Student: The target is a putative pterin-4-alpha-carbinolamine dehydratase from Chloroflexota, and the binder is a nanobody.

Target sequence: MTSSLSNMKCSACRRDSPHVSESEIADMKPSIPDWNLIDESSVPKLDKEFKFKDFETALIFTNAIGSLAEEQGHHPKITTEWGKVSVCWWTHKIRNLHKNDFIMAAKTDVLYTKLENS

Starting design: EVQLVESGGGLVQAGGSLRLSCAASGSISDILELGWYRQAPGKQRVVVASILRSDLKYYSNSVKGRFTISRDNAKNTVYLQMNSLKPEDTAVYYCWLLDSGLNFYWGQGTQVTVSS

Predicted structure:
């Protein structure tokens, strides 16, 4: 059994670290199938919208992502609205995607699933 | 595997104070976040306050300035000091815990009743 992305830890990323390759994306994307690979001002990013029944539940999720980000030392853009939270991962130092972004996207999915099932 | 037990609820007159405690026991992984929500009869649950591992705190606008969240890491316990209580604060108060495995645990709740 291979380790899932959600069980991995983020690693240090340097300004000169290489971005993920097309083959690495192909390997990792199936683990986060509902995340959109987008390009924003020439910066590739992973983006996903999460739905909730109200604003308070959206805030619980937002704060949980904050806790996760602090734990792993890797931080997203979060937009919280009534009934939805948009989460966007990319690596600021390289203005691109790094394996960490896929790890965090996978952890974000687990967090959402566990919150829904609680 | 983790159990949360709330205590400190009760009946109090408006303007009074209560201190809620929530003790975590069992096989506890590193804690990322502890918090409190409340649910009044017939209403949706509402987040009241939470505290992150980094000690960053969140309060809902309805309790900001009146409630204080804190924790004792040695005891795996979170506290909610509730001052200047109002009848609108009447609810069952539940704590929750998010651990490093991304598991949520929820308590069974403690009743807080504020009489006018």
């Amino acid at each position: 059994m291979t380790s899932s992305l959600s069980n991995m830890k983020c690693s240090a990323c340097r300004r000169d670290s290489p971005h993920v390759s097309e083959s690495e994306i192909a390997d990792m994307k199936p683990s986060i199938p509902d995340w959109n690979l987008i390009d924003e001002s020439s910066v590739p990013k992973l983006d996903k919208e999460f739905k909730f029944k109200d604003f308070e539940t959206a805030l619980i999720f937002t704060n949980a992502i904050g806790s996760l980000a602090e734990e792993q030392g890797h931080h997203p853009k979060i937009t919280t609205e009534w009934g939805k939270v948009s989460v966007c991962w990319w690596t600021h130092k390289i203005r691109n995607l790094h394996k960490n972004d896929f790890i965090m996207a996978a952890k974000t999915d687990v967090l959402y699933t566990k919150l829904e099932n609680s | 595997e983790v159990q949360l037990v709330e205590s400190g609820g009760g009946l109090v007159q408006a303007g009074g104070s209560l201190r809620l405690s929530c003790a975590a026991s069992g096989s506890i992984s590193d804690i990322l976040e502890l918090g409190w929500y409340r649910q009044a009869p017939g209403k949706q649950r509402v987040v009241v306050a939470s505290i992150l591992r980094s000690d960053l705190k969140y309060y809902s606008n309805s309790v900001k300035g009146r409630f204080t969240i804190s924790r004792d890491n040695a005891k795996n316990t979170v506290y909610l000091q509730m001052n200047s209580l109002k009848p609108e604060d009447t609810a069952v108060y539940y704590c929750w815990l998010l651990d490093s495995g991304l598991n949520f645990y929820w308590g069974q709740g403690t009743q807080v009743t504020v009489s006018s």

How does the binder sit?

Tutor: Every structure and outcome here is computed, not measured. The nanobody, numbered sequentially along its chain, lies against a mostly helical surface. From CDR1, L32 touches target E71 and E33 touches target N63. From CDR2, L52 meets target S67, and R53 forms a salt bridge to target E71.

In CDR3, L98, L102 and F104 together cover the target's A64, K107, V110, L111, K114 and L115, while N103 and the G101 backbone hydrogen-bond to target K114. Framework V47 reaches target E56 and I60, and framework W106 reaches target L115 and S118.

Student: Does D30R+R53S+Y58L damage the interface?

Tutor: No, it is predicted to benefit binding, and this design becomes the running best. Binder R53 gives up its salt bridge to target E71, but R30 takes it over and rests against that glutamate, where D30 has no lasting contact. Replacing an acid with a base near E71 plausibly helps, though the swaps aren't separated. Binder position 58 only grazes the target before and after.

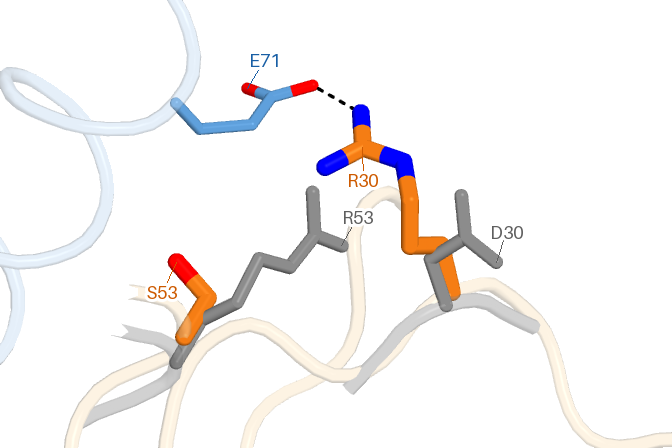
D30R and R53S near target E71, with old side chains gray, new ones orange and target residues blue. Each close-up shows one of several predicted models, with close polar atoms joined by dashes; the discussion ignores those that don't recur across predictions.

Student: Does L98F+L102R cost us anything in binding?

Tutor: Yes, much of the predicted binding is lost, and the design has no reliable placement. In the running best, these leucines cover target A64, K107, V110 and L111. Phenylalanine may crowd that patch, while arginine would bring positive charge near the target's lysines.

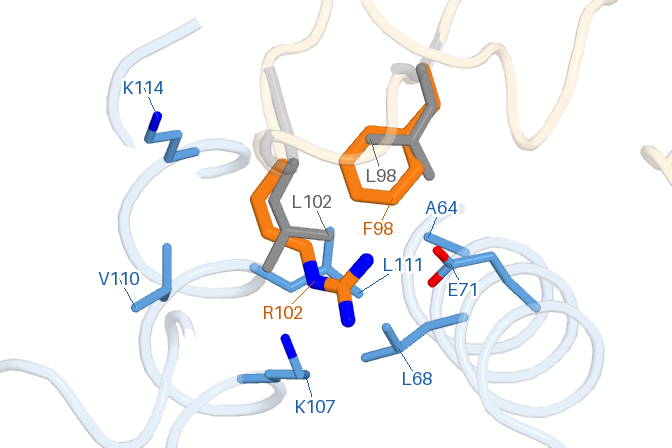
L102R and L98F laid onto the earlier pose, with target A64, L68, K107, V110 and L111.

Student: True or false: E33M+F104L would cost the binder some binding.

Tutor: False; it gains modelled binding, and both swaps carry forward. Binder E33, by now hydrogen-bonded to target S67, becomes a methionine lying against target I60, N63 and A64. A flexible nonpolar chain probably suits that partly greasy patch better than a charge. Binder L104 keeps target L115 but drops the phenylalanine's contacts with L111 and K114.

The pose also shifts. Binder L32 gains target L68 and a backbone hydrogen bond to target S67, while CDR3 sheds some contacts, so neither swap can take sole credit.

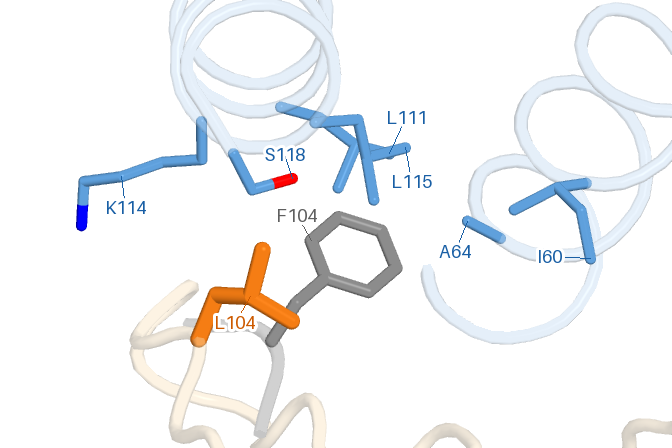
F104L with target I60, A64, L111, K114, L115 and S118.

Student: Where does R30S+M33F+L98F stand relative to the running best?

Tutor: Far behind in the predictions, with no dependable pose. It removes the arginine paired with target E71, and puts rigid rings where binder M33 meets target I60, N63 and A64 and binder L98 meets target L111. Crowding is a possible cause.

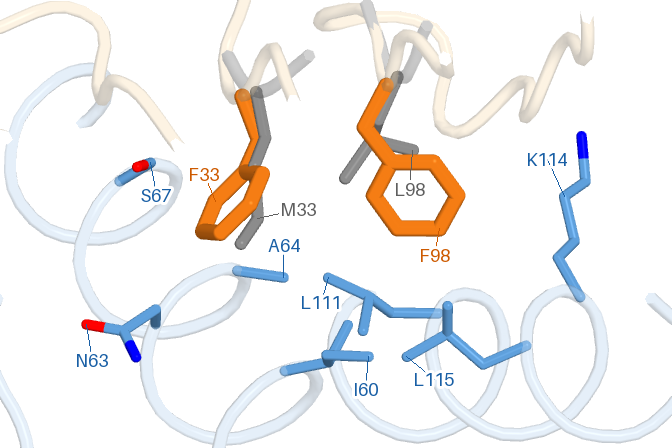
M33F and L98F with target I60, N63, A64 and L111.

Student: If we make L52W+L98I+S100V, do we lose affinity?

Tutor: Yes, predicted affinity falls sharply. The binder's L52, L98 and S100 touch the target's N63, L111 and E71, respectively. Tryptophan adds bulk, and isoleucine and valine branch near the backbone, which could distort CDR3. The new pose is too uncertain to tell which matters.

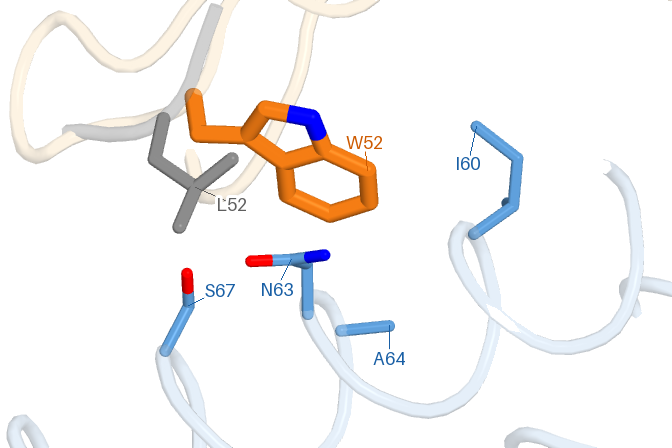
L52W with target I60, N63, A64 and S67.

Student: Can you tell me whether L32F+L98A+L102I damages the interface?

Tutor: Yes, binding is expected to suffer badly, and no convincing pose emerges. Binder L32 lies along target S67, L68 and E71, and binder L102 against target L68, K107 and V110. Both change shape, while alanine at 98 may fall short of target L111. Staying nonpolar apparently isn't enough.

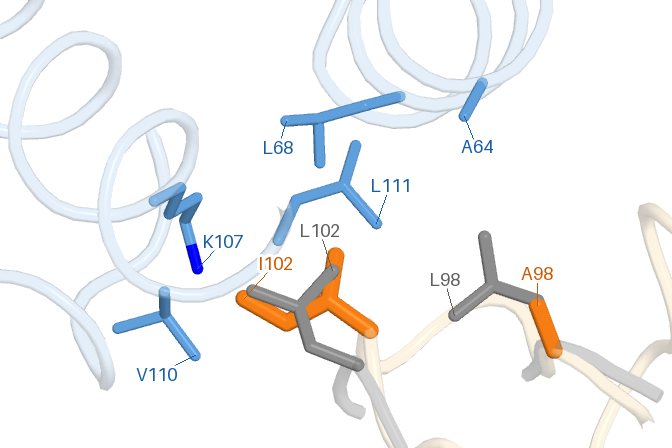
L102I and L98A with target A64, L68, K107, V110 and L111.

Student: Is there a cost to L98E+S100L?

Tutor: Yes, a large loss of computed binding, leaving the placement unclear. Glutamate would put a charge where binder L98 meets the hydrocarbon of target L111, and burying an unpaired charge is usually expensive. Leucine may also be too large for the serine's spot beside target E71.

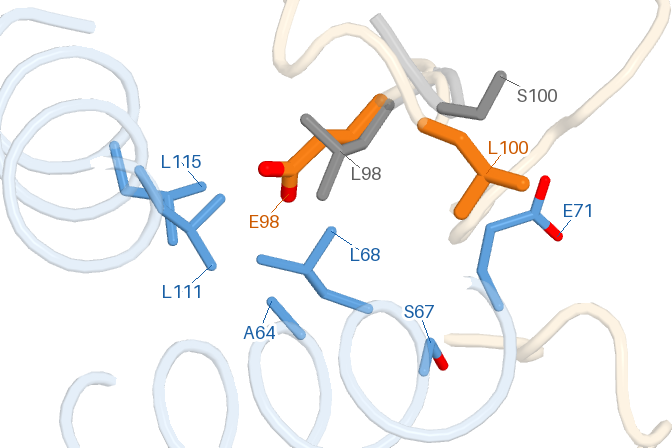
L98E and S100L laid onto the earlier pose, with target A64, L68, E71 and L111.

Student: True or false: L58I+L102F would cost some binding.

Tutor: True, predicted binding drops steeply. Binder L58 touches target N63, and binder L102 fits among target L68, K107 and V110, with a backbone hydrogen bond to target K114. A ring at 102 might upset both that fit and that bond, but there is no trustworthy pose to inspect.

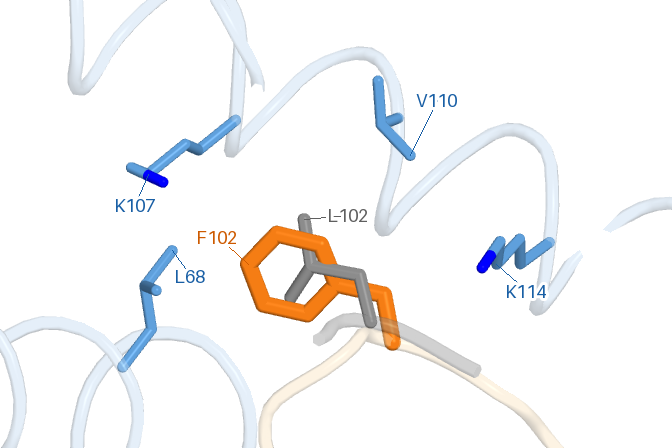
L102F with target L68, K107, V110 and K114.

Student: How does S100E+L104F compare with the running best?

Tutor: It is modelled far behind, without a settled pose. Binder S100 touches target E71, so glutamate there would set like charges together. Phenylalanine at 104 is tolerated in the starting design, but might fit less well than leucine against target L115 after the pose shift.

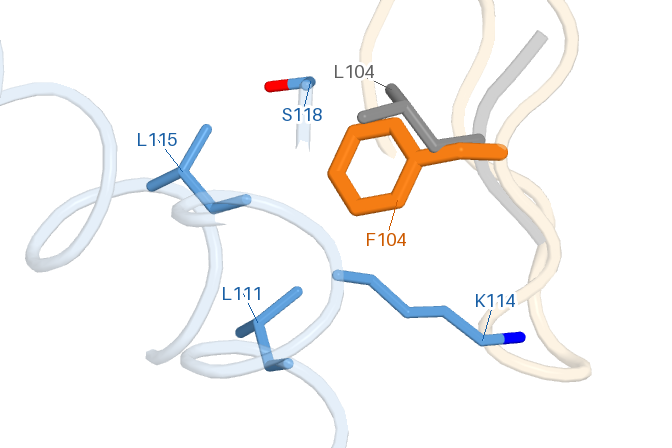
L104F with target L111, K114, L115 and S118.

Student: Do we lose affinity with L32Q+S100Y+L104F?

Tutor: Yes, expected affinity falls a long way, and the binder's position becomes uncertain. Glutamine makes binder position 32 polar beside target L68, and tyrosine adds bulk beside target E71. L104F again changes the contact with target L115, but its share of the loss is unknown.

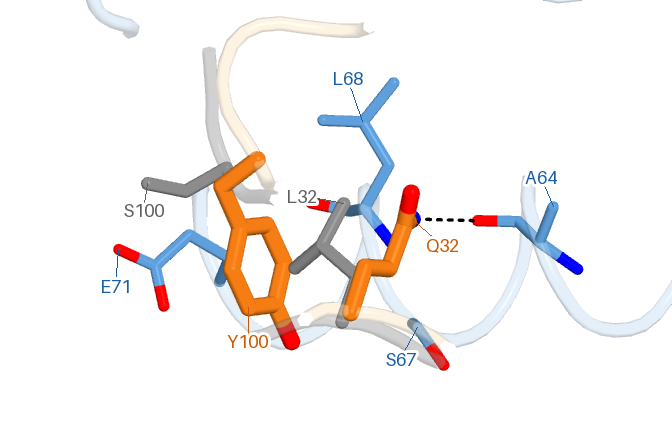
L32Q and S100Y with target A64, S67, L68 and E71.

Student: Does L32W+L52Y+L56G harm the interface?

Tutor: No, predicted binding roughly holds, though the swaps aren't kept. Binder W32 still covers target S67, L68 and E71, without the backbone hydrogen bond, and binder Y52 still meets target N63. Binder L56 only brushes N63, so glycine gives up little. With some rearrangement nearby, positions 32 and 52 seem able to house rings.

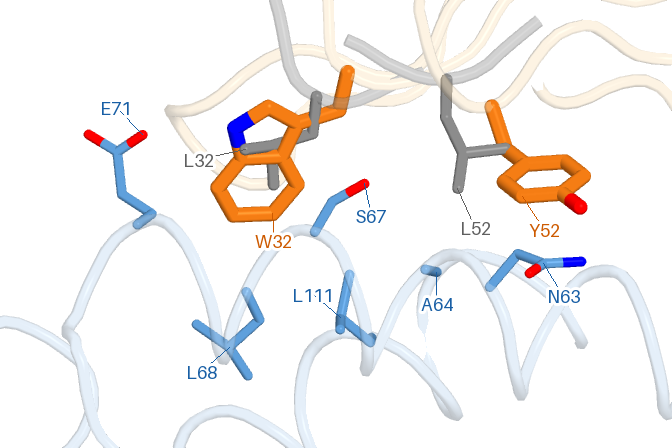
L32W and L52Y with target N63, S67, L68 and E71.

Student: Does L98I+L102Y cost us anything?

Tutor: Yes, a great deal of modelled binding is lost, along with any clear pose. Isoleucine moves the branch point of the side chain facing target L111. Tyrosine brings a long, polar-tipped ring to the leucine's site at target L68, K107 and V110. Either could spoil a close fit.

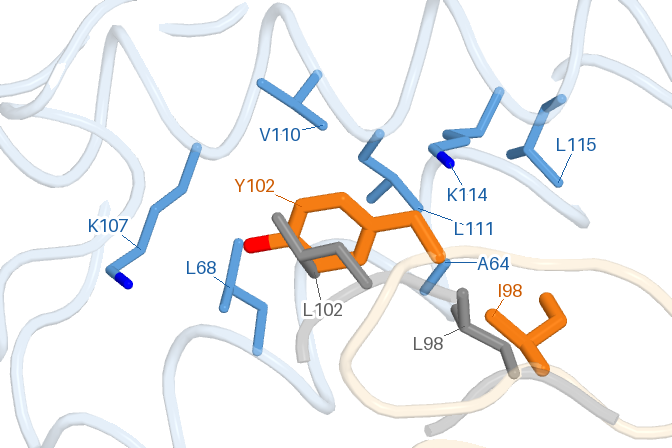
L102Y and L98I with target L68, K107, V110, L111 and K114.

Student: True or false: L32S+S100H+L102W would weaken binding.

Tutor: True, the predicted loss is large, and the new contacts can't be trusted. Serine removes most of the binder side chain covering target S67, L68 and E71. Histidine and tryptophan enlarge those facing target E71 and V110, respectively, so the design may combine a gap with crowding.

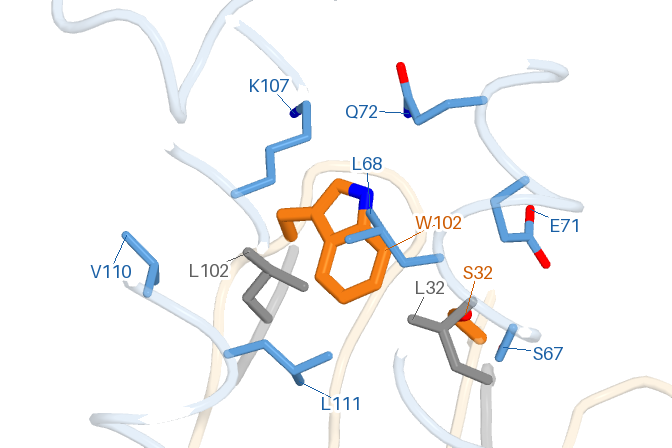
L102W and L32S with target S67, L68, E71, K107 and V110.

Student: Where does R30T+L98S stand against the running best?

Tutor: Far behind in computed binding, with no credible placement. Threonine cannot make the arginine's salt bridge to target E71, and small, polar serine is probably a poor substitute for leucine against target L111.

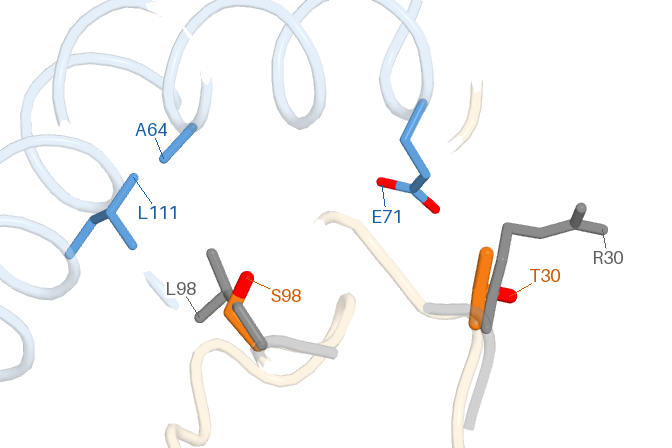
L98S and R30T with target A64, E71 and L111.

Student: If we make L32N+N103K, does affinity drop?

Tutor: Yes, it is predicted to drop heavily, and the pose is unresolved. Asparagine offers target L68 less nonpolar surface than binder L32 does. Binder N103 only skims target K114, but a lysine there might repel it.

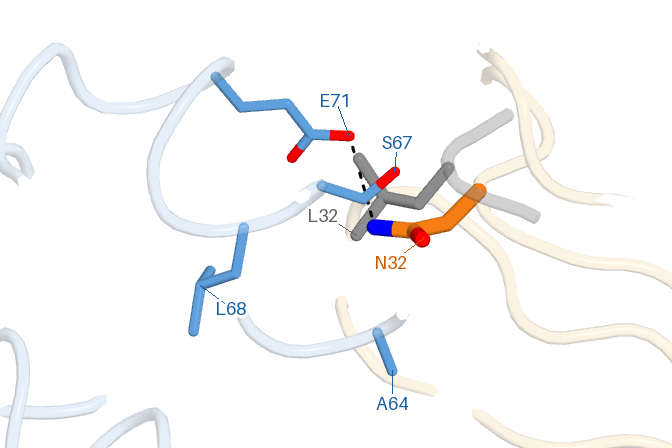
L32N with target A64, S67, L68 and E71.

Student: Would L32V+L98I+S100F damage the interface?

Tutor: Yes, modelled binding suffers greatly. Binder F100 takes over target S67, L68 and E71, while binder V32 meets target A64 instead and loses the backbone hydrogen bond. Binder I98 touches target K114 rather than L111. Binder M33 also loses target N63 and A64, and binder L104 loses target L115. The new ring may be displacing its neighbours, so extra contacts at one position needn't help overall.

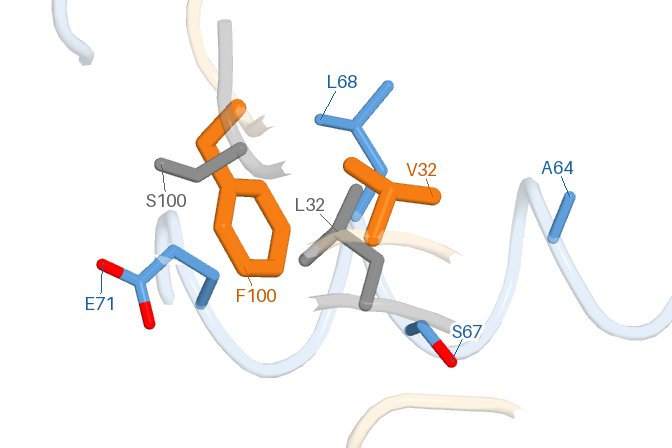
L32V and S100F with target A64, S67, L68 and E71.

Student: Does R30S+L58Y cost any binding?

Tutor: No real cost; predicted binding holds, and the running best stays. Binder S30 loses the salt bridge to target E71. Binder Y58 trades target N63 for E56 and L59, hydrogen-bonding to E56, although binder N61 loses its own bond to that glutamate. Gains may offset losses, and the salt bridge appears dispensable in this combination.

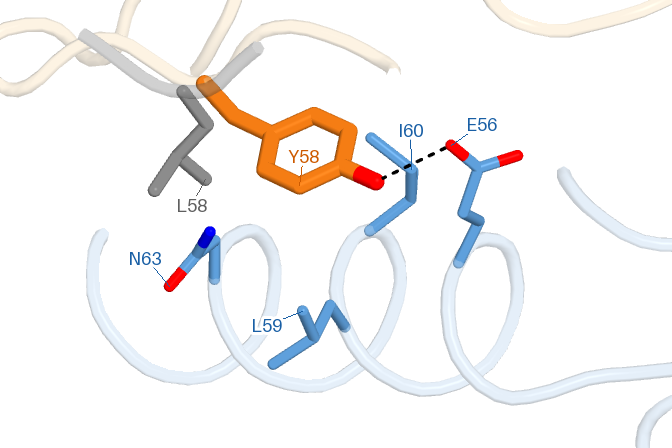
L58Y with target E56, L59, I60 and N63.

Student: True or false: L52T+S100A would cost the binder some binding.

Tutor: False; it makes a large predicted gain and becomes the running best. Binder L52 rests on target N63, whereas T52 only grazes N63 and S67. Binder A100 touches target E71, as serine does. Elsewhere, binder L58 moves from target N63 to the nonpolar L59 and I60, and binder L104 gains target K114. Smaller side chains may let the surfaces settle together, but the contacts don't fully explain so large a gain.

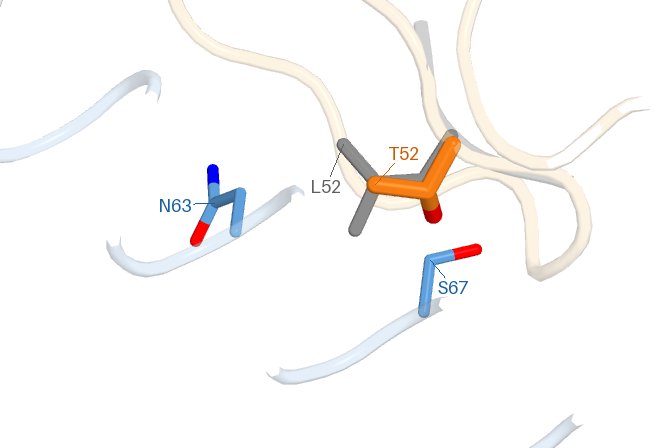
L52T with target N63 and S67.

Student: Which design is best overall?

Tutor: That one, carrying D30R+E33M+L52T+R53S+Y58L+S100A+F104L. It is predicted to bind far better than the start, with a confidently modelled interface.

Final design: EVQLVESGGGLVQAGGSLRLSCAASGSISRILMLGWYRQAPGKQRVVVASITSSDLKLYSNSVKGRFTISRDNAKNTVYLQMNSLKPEDTAVYYCWLLDAGLNLYWGQGTQVTVSS

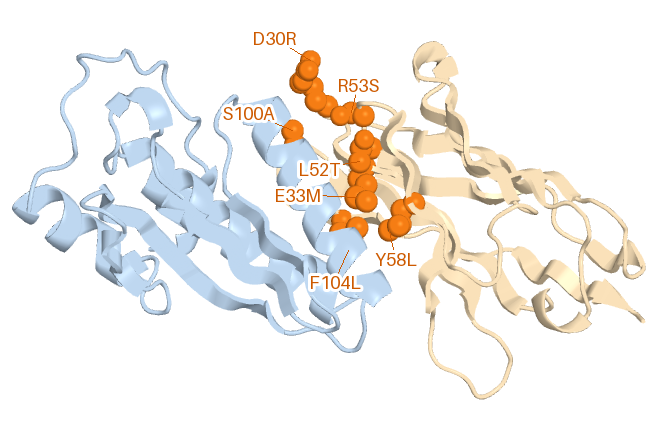
The final complex, with the target pale blue, the binder pale orange and side chains that differ from the start as orange spheres.

Student: So what does this target want from a binder?

Tutor: The predictions favor medium-sized nonpolar side chains along its helices: binder M33 on target I60 and A64, L32 on target L68, L58 on target L59 and I60, and L104 on target K114 and L115. Above all, they favor keeping binder L98 on target L111 and binder L102 among target L68, K107 and V110. Every design changing either leucine falls far behind, though always with other swaps present.

Polar contacts complete the fit. The backbones of binder L32 and L102 hydrogen-bond to target S67 and K114, respectively, binder S53 also bonds to S67, and binder R30 pairs with target E71.

The predictions also favor small residues at binder positions 52 and 100, as the threonine and alanine pair. They argue against bulk or negative charge at 100, polar residues at 32, and assuming that any nonpolar residue can stand in for leucine at 98 or 102.